# Tuning a minibinder against a SpoIIAA-like protein

The target was a SpoIIAA-like protein from Maricaulis, possibly a single domain of it. Its binding site combined an exposed helix with a neighboring strand and loop.

Target sequence: MHATTEIEHESNFCVWRVNGRADLEALQASYLERFDLPGWWPGIRNLSILTDTRLDLLSPGEAEKLMRFMAIAAAKHGVGDGFFAAVACADPESRTLLSYWDRRAPAGLSGENRTFGDEKTARTWLASQD

Starting minibinder, 94 residues: NKIPSEKEQEKIKNAIIEEMSEFLSDFLEDEIEQGILKKDEKEDILNAVKEIAEKEFKESGFSKLSSLEIMSKIFEIFNKVYPEKIKKRKLLEQ

Here is the predicted structure of the unmutated complex.
Amino acid sequence: MHATTEIEHESNFCVWRVNGRADLEALQASYLERFDLPGWWPGIRNLSILTDTRLDLLSPGEAEKLMRFMAIAAAKHGVGDGFFAAVACADPESRTLLSYWDRRAPAGLSGENRTFGDEKTARTWLASQD
Amino acid sequence: NKIPSEKEQEKIKNAIIEEMSEFLSDFLEDEIEQGILKKDEKEDILNAVKEIAEKEFKESGFSKLSSLEIMSKIFEIFNKVYPEKIKKRKLLEQ
Repeated sequence: MHATTEIEHESNFCVWRVNGRADLEALQASYLERFDLPGWWPGIRNLSILTDTRLDLLSPGEAEKLMRFMAIAAAKHGVGDGFFAAVACADPESRTLLSYWDRRAPAGLSGENRTFGDEKTARTWLASQD
Repeated sequence: NKIPSEKEQEKIKNAIIEEMSEFLSDFLEDEIEQGILKKDEKEDILNAVKEIAEKEFKESGFSKLSSLEIMSKIFEIFNKVYPEKIKKRKLLEQ
């Protein structure tokens, strides 16, 4: 698995790019990198781009652990109500699973998360949120 | 300490099927909004999934399937039907 995180100046998005086979511990470690980046702040809009990422390797229990881990980490760093997140994922099987996990995630109170078929559509939606 | 009756267990399983149907309908509406799926394709996909699922549940014996097995079968069926529907339409448009 290869992943990068950057704060895009022009959009003021926190952009997380993930490529390859998903691994719970690697995803958790990669997610935490954003909190140490210059320009990160608790209300920043989050864009996750999954290119050739195989999420079917995560069990339902592992997916739940990841969602809980991210919610706890975000709350620890001051993320509250009103943030927005978008996920770009071209694979329809992975989009279905991501949408199902998101619907059942206990962390739905703090913002809106939505899954899209491509990066351009995800960016357009994310930029248009209040 | 109380084990649900067979009637109560069937009620729970049917509630799970209804929840899954609502999720899939909402997911497909979102795919239509994004332009990935055409508006007139949604009901065909949902009906195909329902028909296949009913057939497989009948063949397996609905009372013998756990709630988790029901959810898993519905996901498996959807993931065969939905990607193939999109793929078939794109080929016809070429």

Binder helices 1 and 3 laid mostly aromatic side chains against target P92, T96, S99 and Y100, while acidic residues on helix 1 paired with target R95, R103 and R114. All structures and binding effects here, however plausible, were computed rather than measured. Each variant was built from and compared with the working design, the best one so far.

## I36Q/F75Y

I36Q/F75Y gave a large predicted loss. Binder loop residue I36 had grazed target R95 and G117, while F75 on helix 3 had rested against target T96 and Y100. Burying tyrosine's hydroxyl may have been costly, but the variant had no reliable pose to inspect.

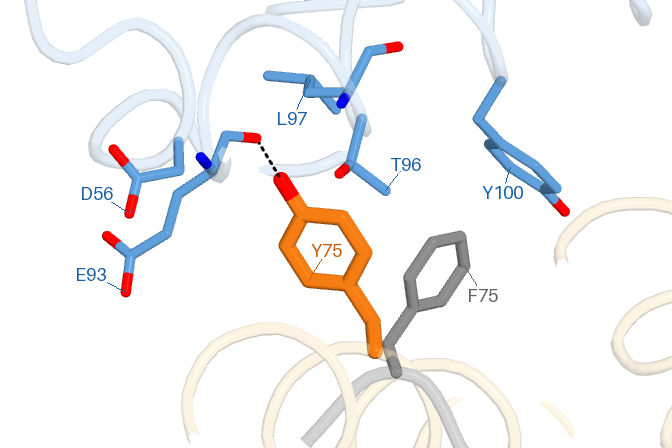
F75Y near target T96, L97 and Y100, with the old side chain gray, the new one orange and target residues blue. Only one of the repeated predictions is pictured each time, with dashes for its possible hydrogen bonds; only those that persist from model to model count as bonds in the text.

## E19Q/I36D

E19Q/I36D was predicted to bind much worse and could not be placed confidently. E19 on binder helix 1 had only brushed target R104, and I36 was similarly peripheral, so their contacts did not explain the result.

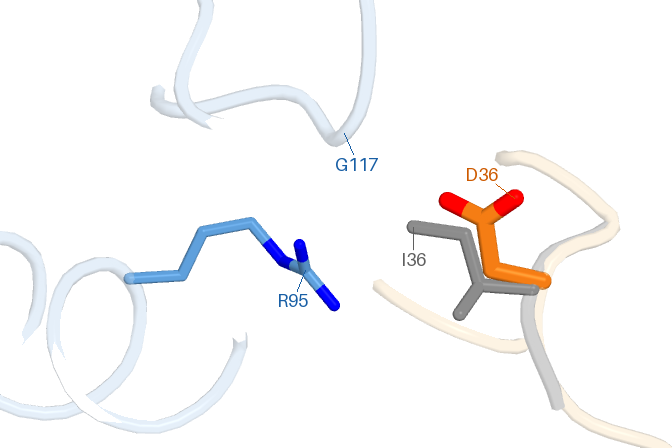
I36D beside target R95 and G117, with the variant laid onto the earlier design's pose.

## E22R/Q34M

A large predicted loss followed E22R/Q34M, leaving no dependable pose. On binder helix 1, Q34 had hydrogen-bonded to the backbone of target T115 and G117, which methionine's side chain could hardly replicate. Arginine at 22 may also have repelled nearby target R103.

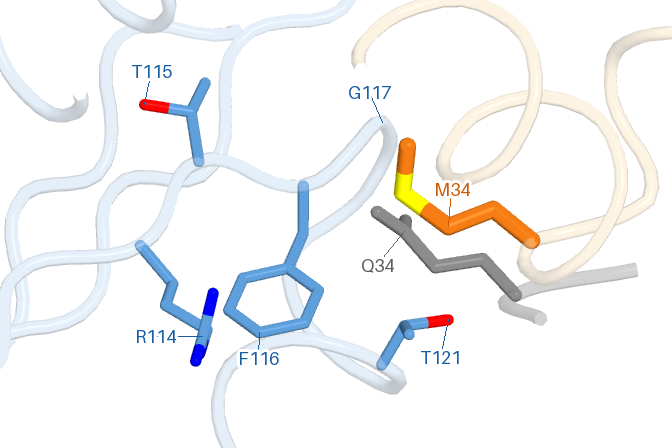
Q34M beside target T115, F116 and G117.

## F75W/F78L

With F75W/F78L, the design was predicted to bind worse. On binder helix 3, W75 kept target Y100 but traded T96 for L97, while L78 still touched T96. Binder F23 lost T96, although N79 and Y82 gained it and I36 reached target R95. The bulky indole may have shifted the packing unfavorably.

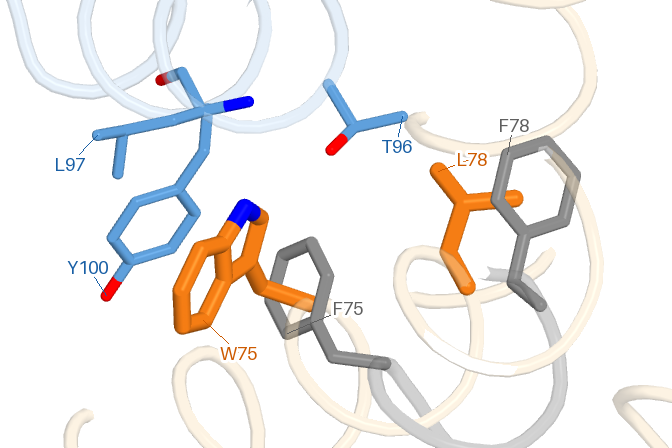
F75W/F78L with target T96, L97 and Y100.

## E19M/E33V

E19M/E33V produced a steep predicted loss and no trustworthy complex. Valine could not keep the salt bridge from binder E33 to target R114, and methionine removed a negative charge near target R104. Both plausibly weakened attraction to this arginine-rich surface.

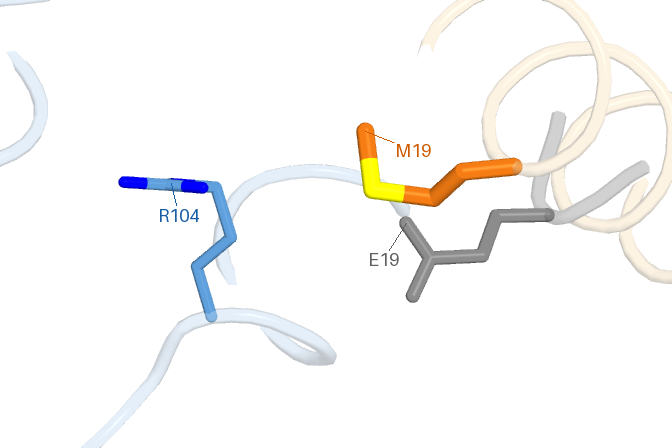
E19M near target R104.

## E31D/F75M

Predicted binding was much worse for E31D/F75M, whose placement was uncertain. Binder E31 had formed a salt bridge with target R95, which the shorter aspartate might not reach. Methionine also replaced the rigid ring against target T96 and Y100 with a flexible chain.

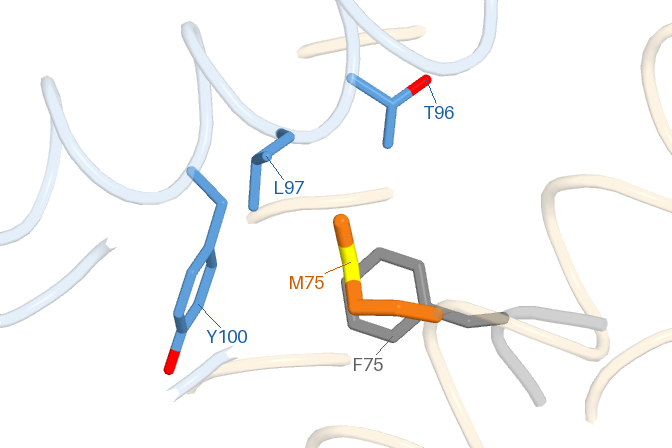
F75M with target T96, L97 and Y100.

## F27Y/E33D

F27Y/E33D brought a large predicted loss, with no reliable pose. F27 on binder helix 1 had nestled among target R95, T96 and S99, perhaps leaving no room for a hydroxyl. Shortening E33 may have strained its pairing with target R114.

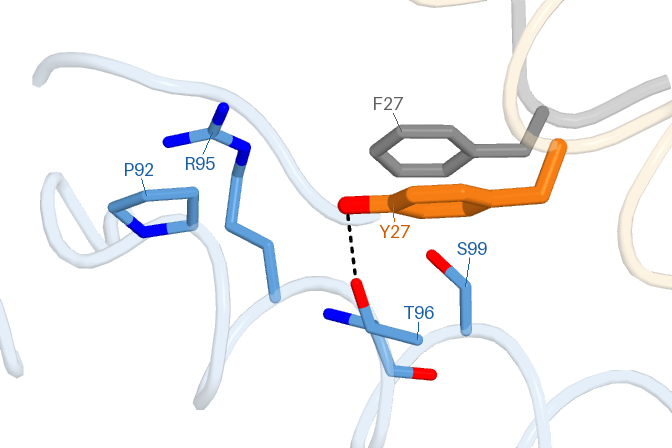
F27Y among target P92, R95, T96 and S99.

## F27I/E31L

The F27I/E31L variant was predicted to bind far worse and lacked a convincing pose. Target R95 had met both the binder's F27 ring and its E31 carboxylate, and aliphatic side chains offered neither a flat face nor a charge.

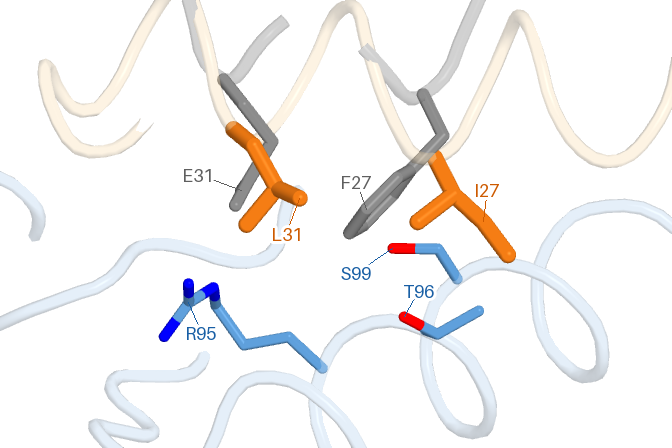
F27I/E31L overlaid on the earlier design's pose, near target R95, T96 and S99.

## F27L/E31L

F27L/E31L likewise gave a large predicted loss and no dependable pose. Leucine generally suits helices better than isoleucine, yet brought no rescue. Since both variants shared E31L, the missing ring could not be separated from the missing salt bridge to target R95.

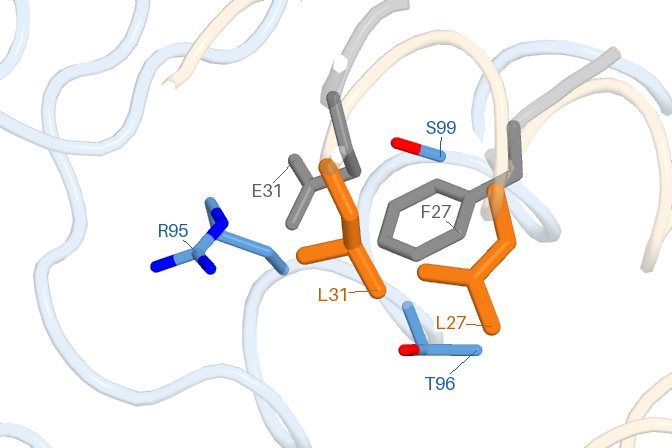
F27L/E31L overlaid on the earlier design's pose, near target R95, T96 and S99.

## F23Y/P83L

For F23Y/P83L, the predicted loss was large. F23 on binder helix 1 had contacted target T96, S99, Y100 and R103, while P83 on helix 3 had met target P92. A hydroxyl may have crowded position 23, though no confident model was available to check.

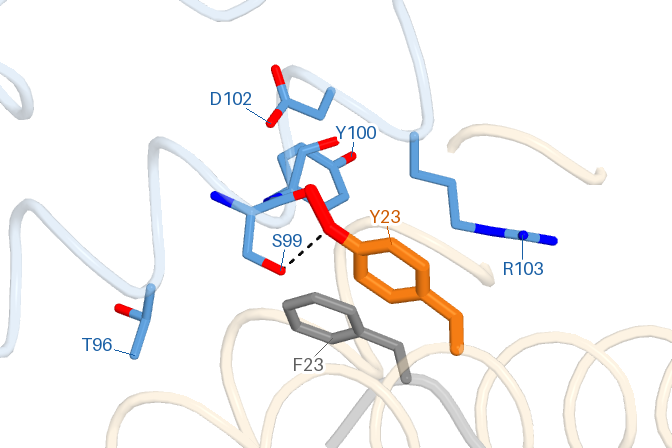
F23Y among target T96, S99, Y100 and R103.

## D26W/E31A

D26W/E31A was predicted to bind much worse, with no credible placement. Binder D26 and E31 had formed salt bridges with target R103 and R95, respectively, so removing both acids probably eroded the charge match.

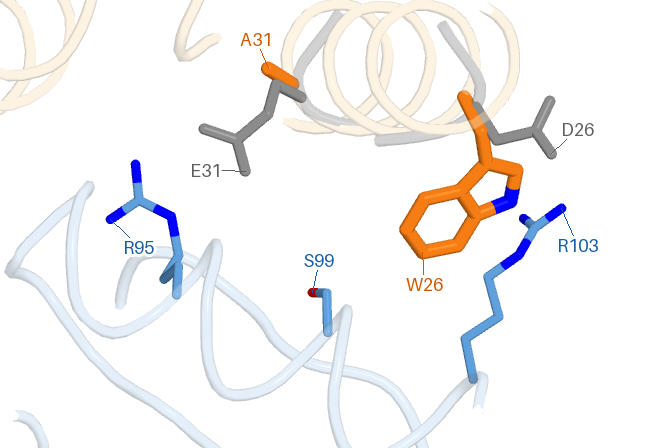
D26W/E31A superimposed on the earlier design's pose, with target R95, S99 and R103.

## D30E/Q34W

A heavy predicted loss accompanied D30E/Q34W, and its pose was unresolved. Lengthening binder D30 may have disturbed its salt bridge with target R114, while tryptophan lacked the amide that had gripped the target backbone at T115 and G117.

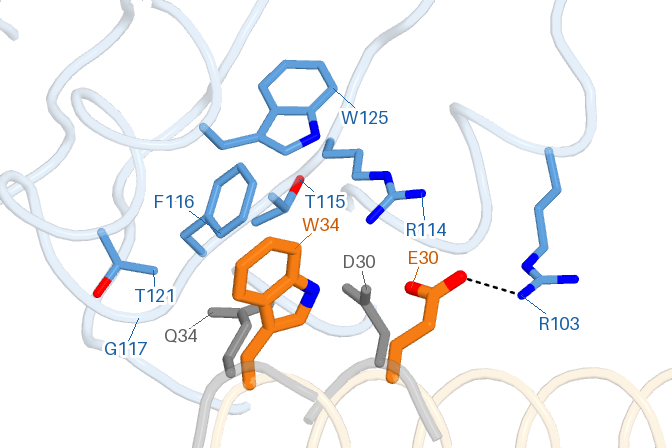
D30E/Q34W near target R114, T115, F116 and G117.

## E19A/F75H

E19A/F75H was predicted to bind far worse and yielded no reliable complex. Alanine removed a marginal contact with target R104. Histidine was perhaps too polar for the patch that binder F75 had covered on target T96 and Y100. The starting sequence remained the working design.

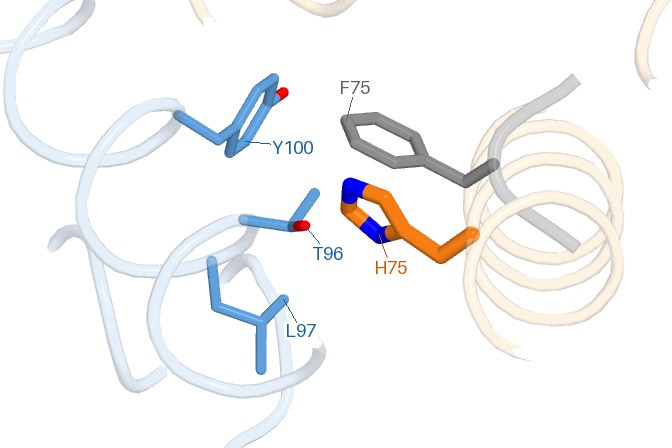
F75H with target T96, L97 and Y100.

## L68E/S72M

L68E/S72M gave a predicted gain. Neither position on binder helix 3 had touched the target consistently. Now M72 lay against target P60, and E68 grazed it. Methionine's longer nonpolar chain plausibly extended the interface, although neither substitution was tested alone. Both entered the working design.

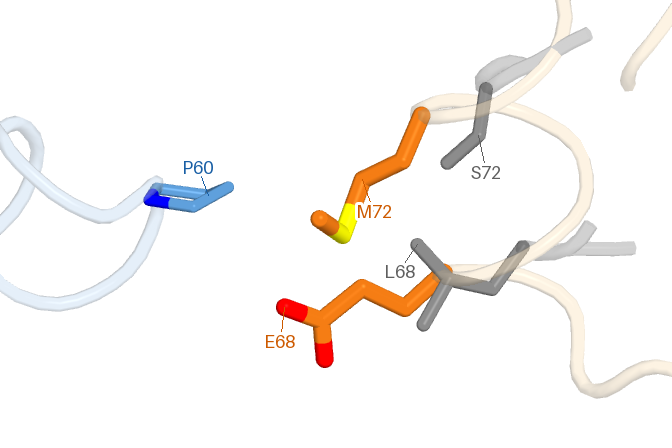
L68E/S72M beside target P60.

## F23E/E31D

F23E/E31D caused a large predicted loss and could not be positioned reliably. A charge replaced the binder ring beside target Y100, probably sacrificing nonpolar packing, and the acid facing target R95 was again shortened.

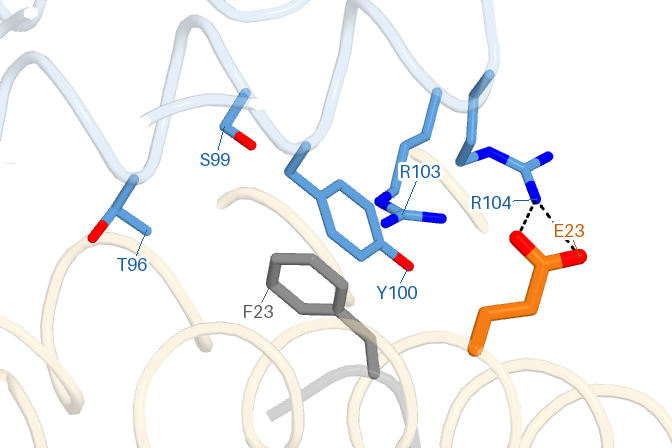
F23E among target T96, S99, Y100 and R103.

## E19D/F27H

E19D/F27H was predicted to bind better. Binder D19 formed a salt bridge with target R103, where E19 had merely skimmed R104. H27 kept the ring contacts with target R95, T96 and S99 and added hydrogen bonds to the latter two, suggesting that a compact polar ring suited their hydroxyls. Binder Y82 and P83 loosened from target P92, but both substitutions were carried forward.

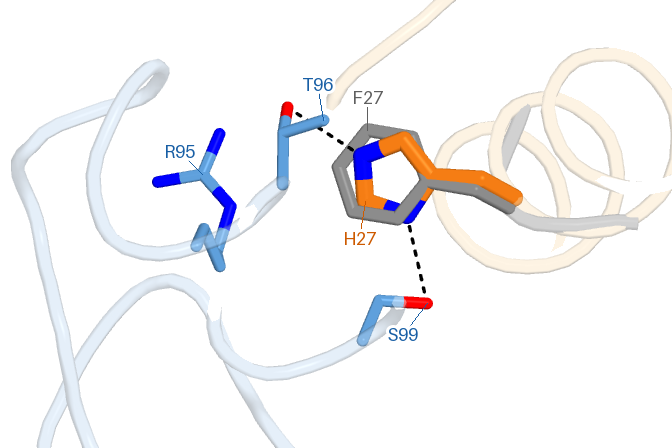
F27H with target R95, T96 and S99.

## F75V/P83L

A predicted gain came with F75V/P83L. Binder V75 kept target Y100 and gave up T96, while L83 engaged target P92 and E93, where proline had barely reached P92. Binder M72 gained target Y100, and N79 packed against and hydrogen-bonded to T96 as F23 and H27 stopped packing there.

The smaller valine may have let helix 3 settle differently. P83L had earlier appeared in a predicted loss alongside F23Y, a reminder that a pair's outcome need not apply to each member. V75 and L83 joined the working design.

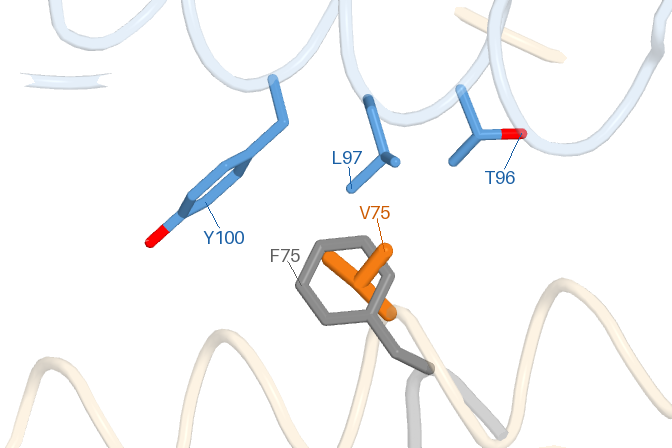
F75V with target T96, L97 and Y100.

## D26S/F78W

D26S/F78W was predicted to bind much worse. Binder D26 by then only brushed target R103, and serine made no lasting contact. W78 still met target T96, but binder M71 and M72 both lost target Y100, and H27 shifted its packing from target R95 to T96. The larger ring may have levered helix 3 away. Neither substitution was kept.

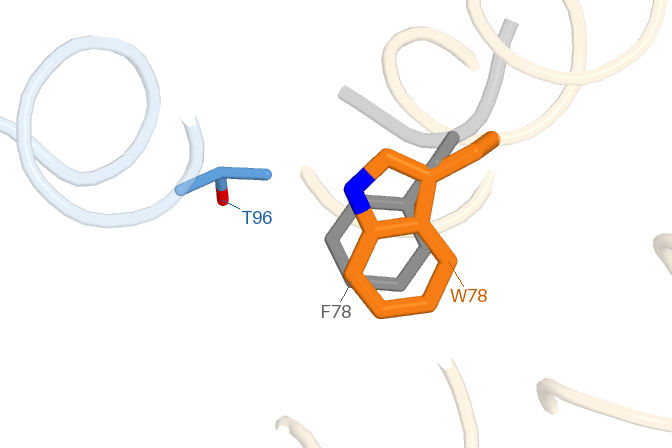
F78W beside target T96.

## The resulting design

The best design carried E19D/F27H/L68E/S72M/F75V/P83L. It was predicted to bind far better than the start, with a confidently modelled interface.

Final sequence: NKIPSEKEQEKIKNAIIEDMSEFLSDHLEDEIEQGILKKDEKEDILNAVKEIAEKEFKESGFSKLSSEEIMMKIVEIFNKVYLEKIKKRKLLEQ

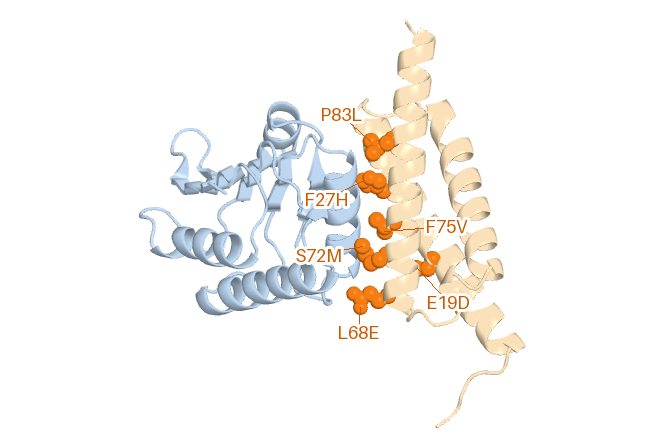
The whole final complex, with the target pale blue, the binder pale orange and side chains changed from the start as orange spheres.

## What this target wants from a binder

On binder helix 1, the predictions favored acids facing the target's arginines: D19 for R103, E31 for R95, and D30 and E33 for R114. They also favored phenylalanine at 23 against target Y100, a small hydrogen-bonding ring at 27 beside target S99, and glutamine at 34 for the target backbone.

On helix 3, they favored nonpolar side chains of moderate size: M71, M72 and V75 around target Y100, with M72 also reaching P60, F78 on target T96, and L83 beside Y82 at target P92. Binder N79 supplied a hydrogen bond to target T96.

The predictions argued against removing or shortening the acids at 31 and 33, replacing F23 or Q34, and enlarging the rings at 27, 75 or 78. Because every substitution came in a pair, these preferences for individual positions remain inferences.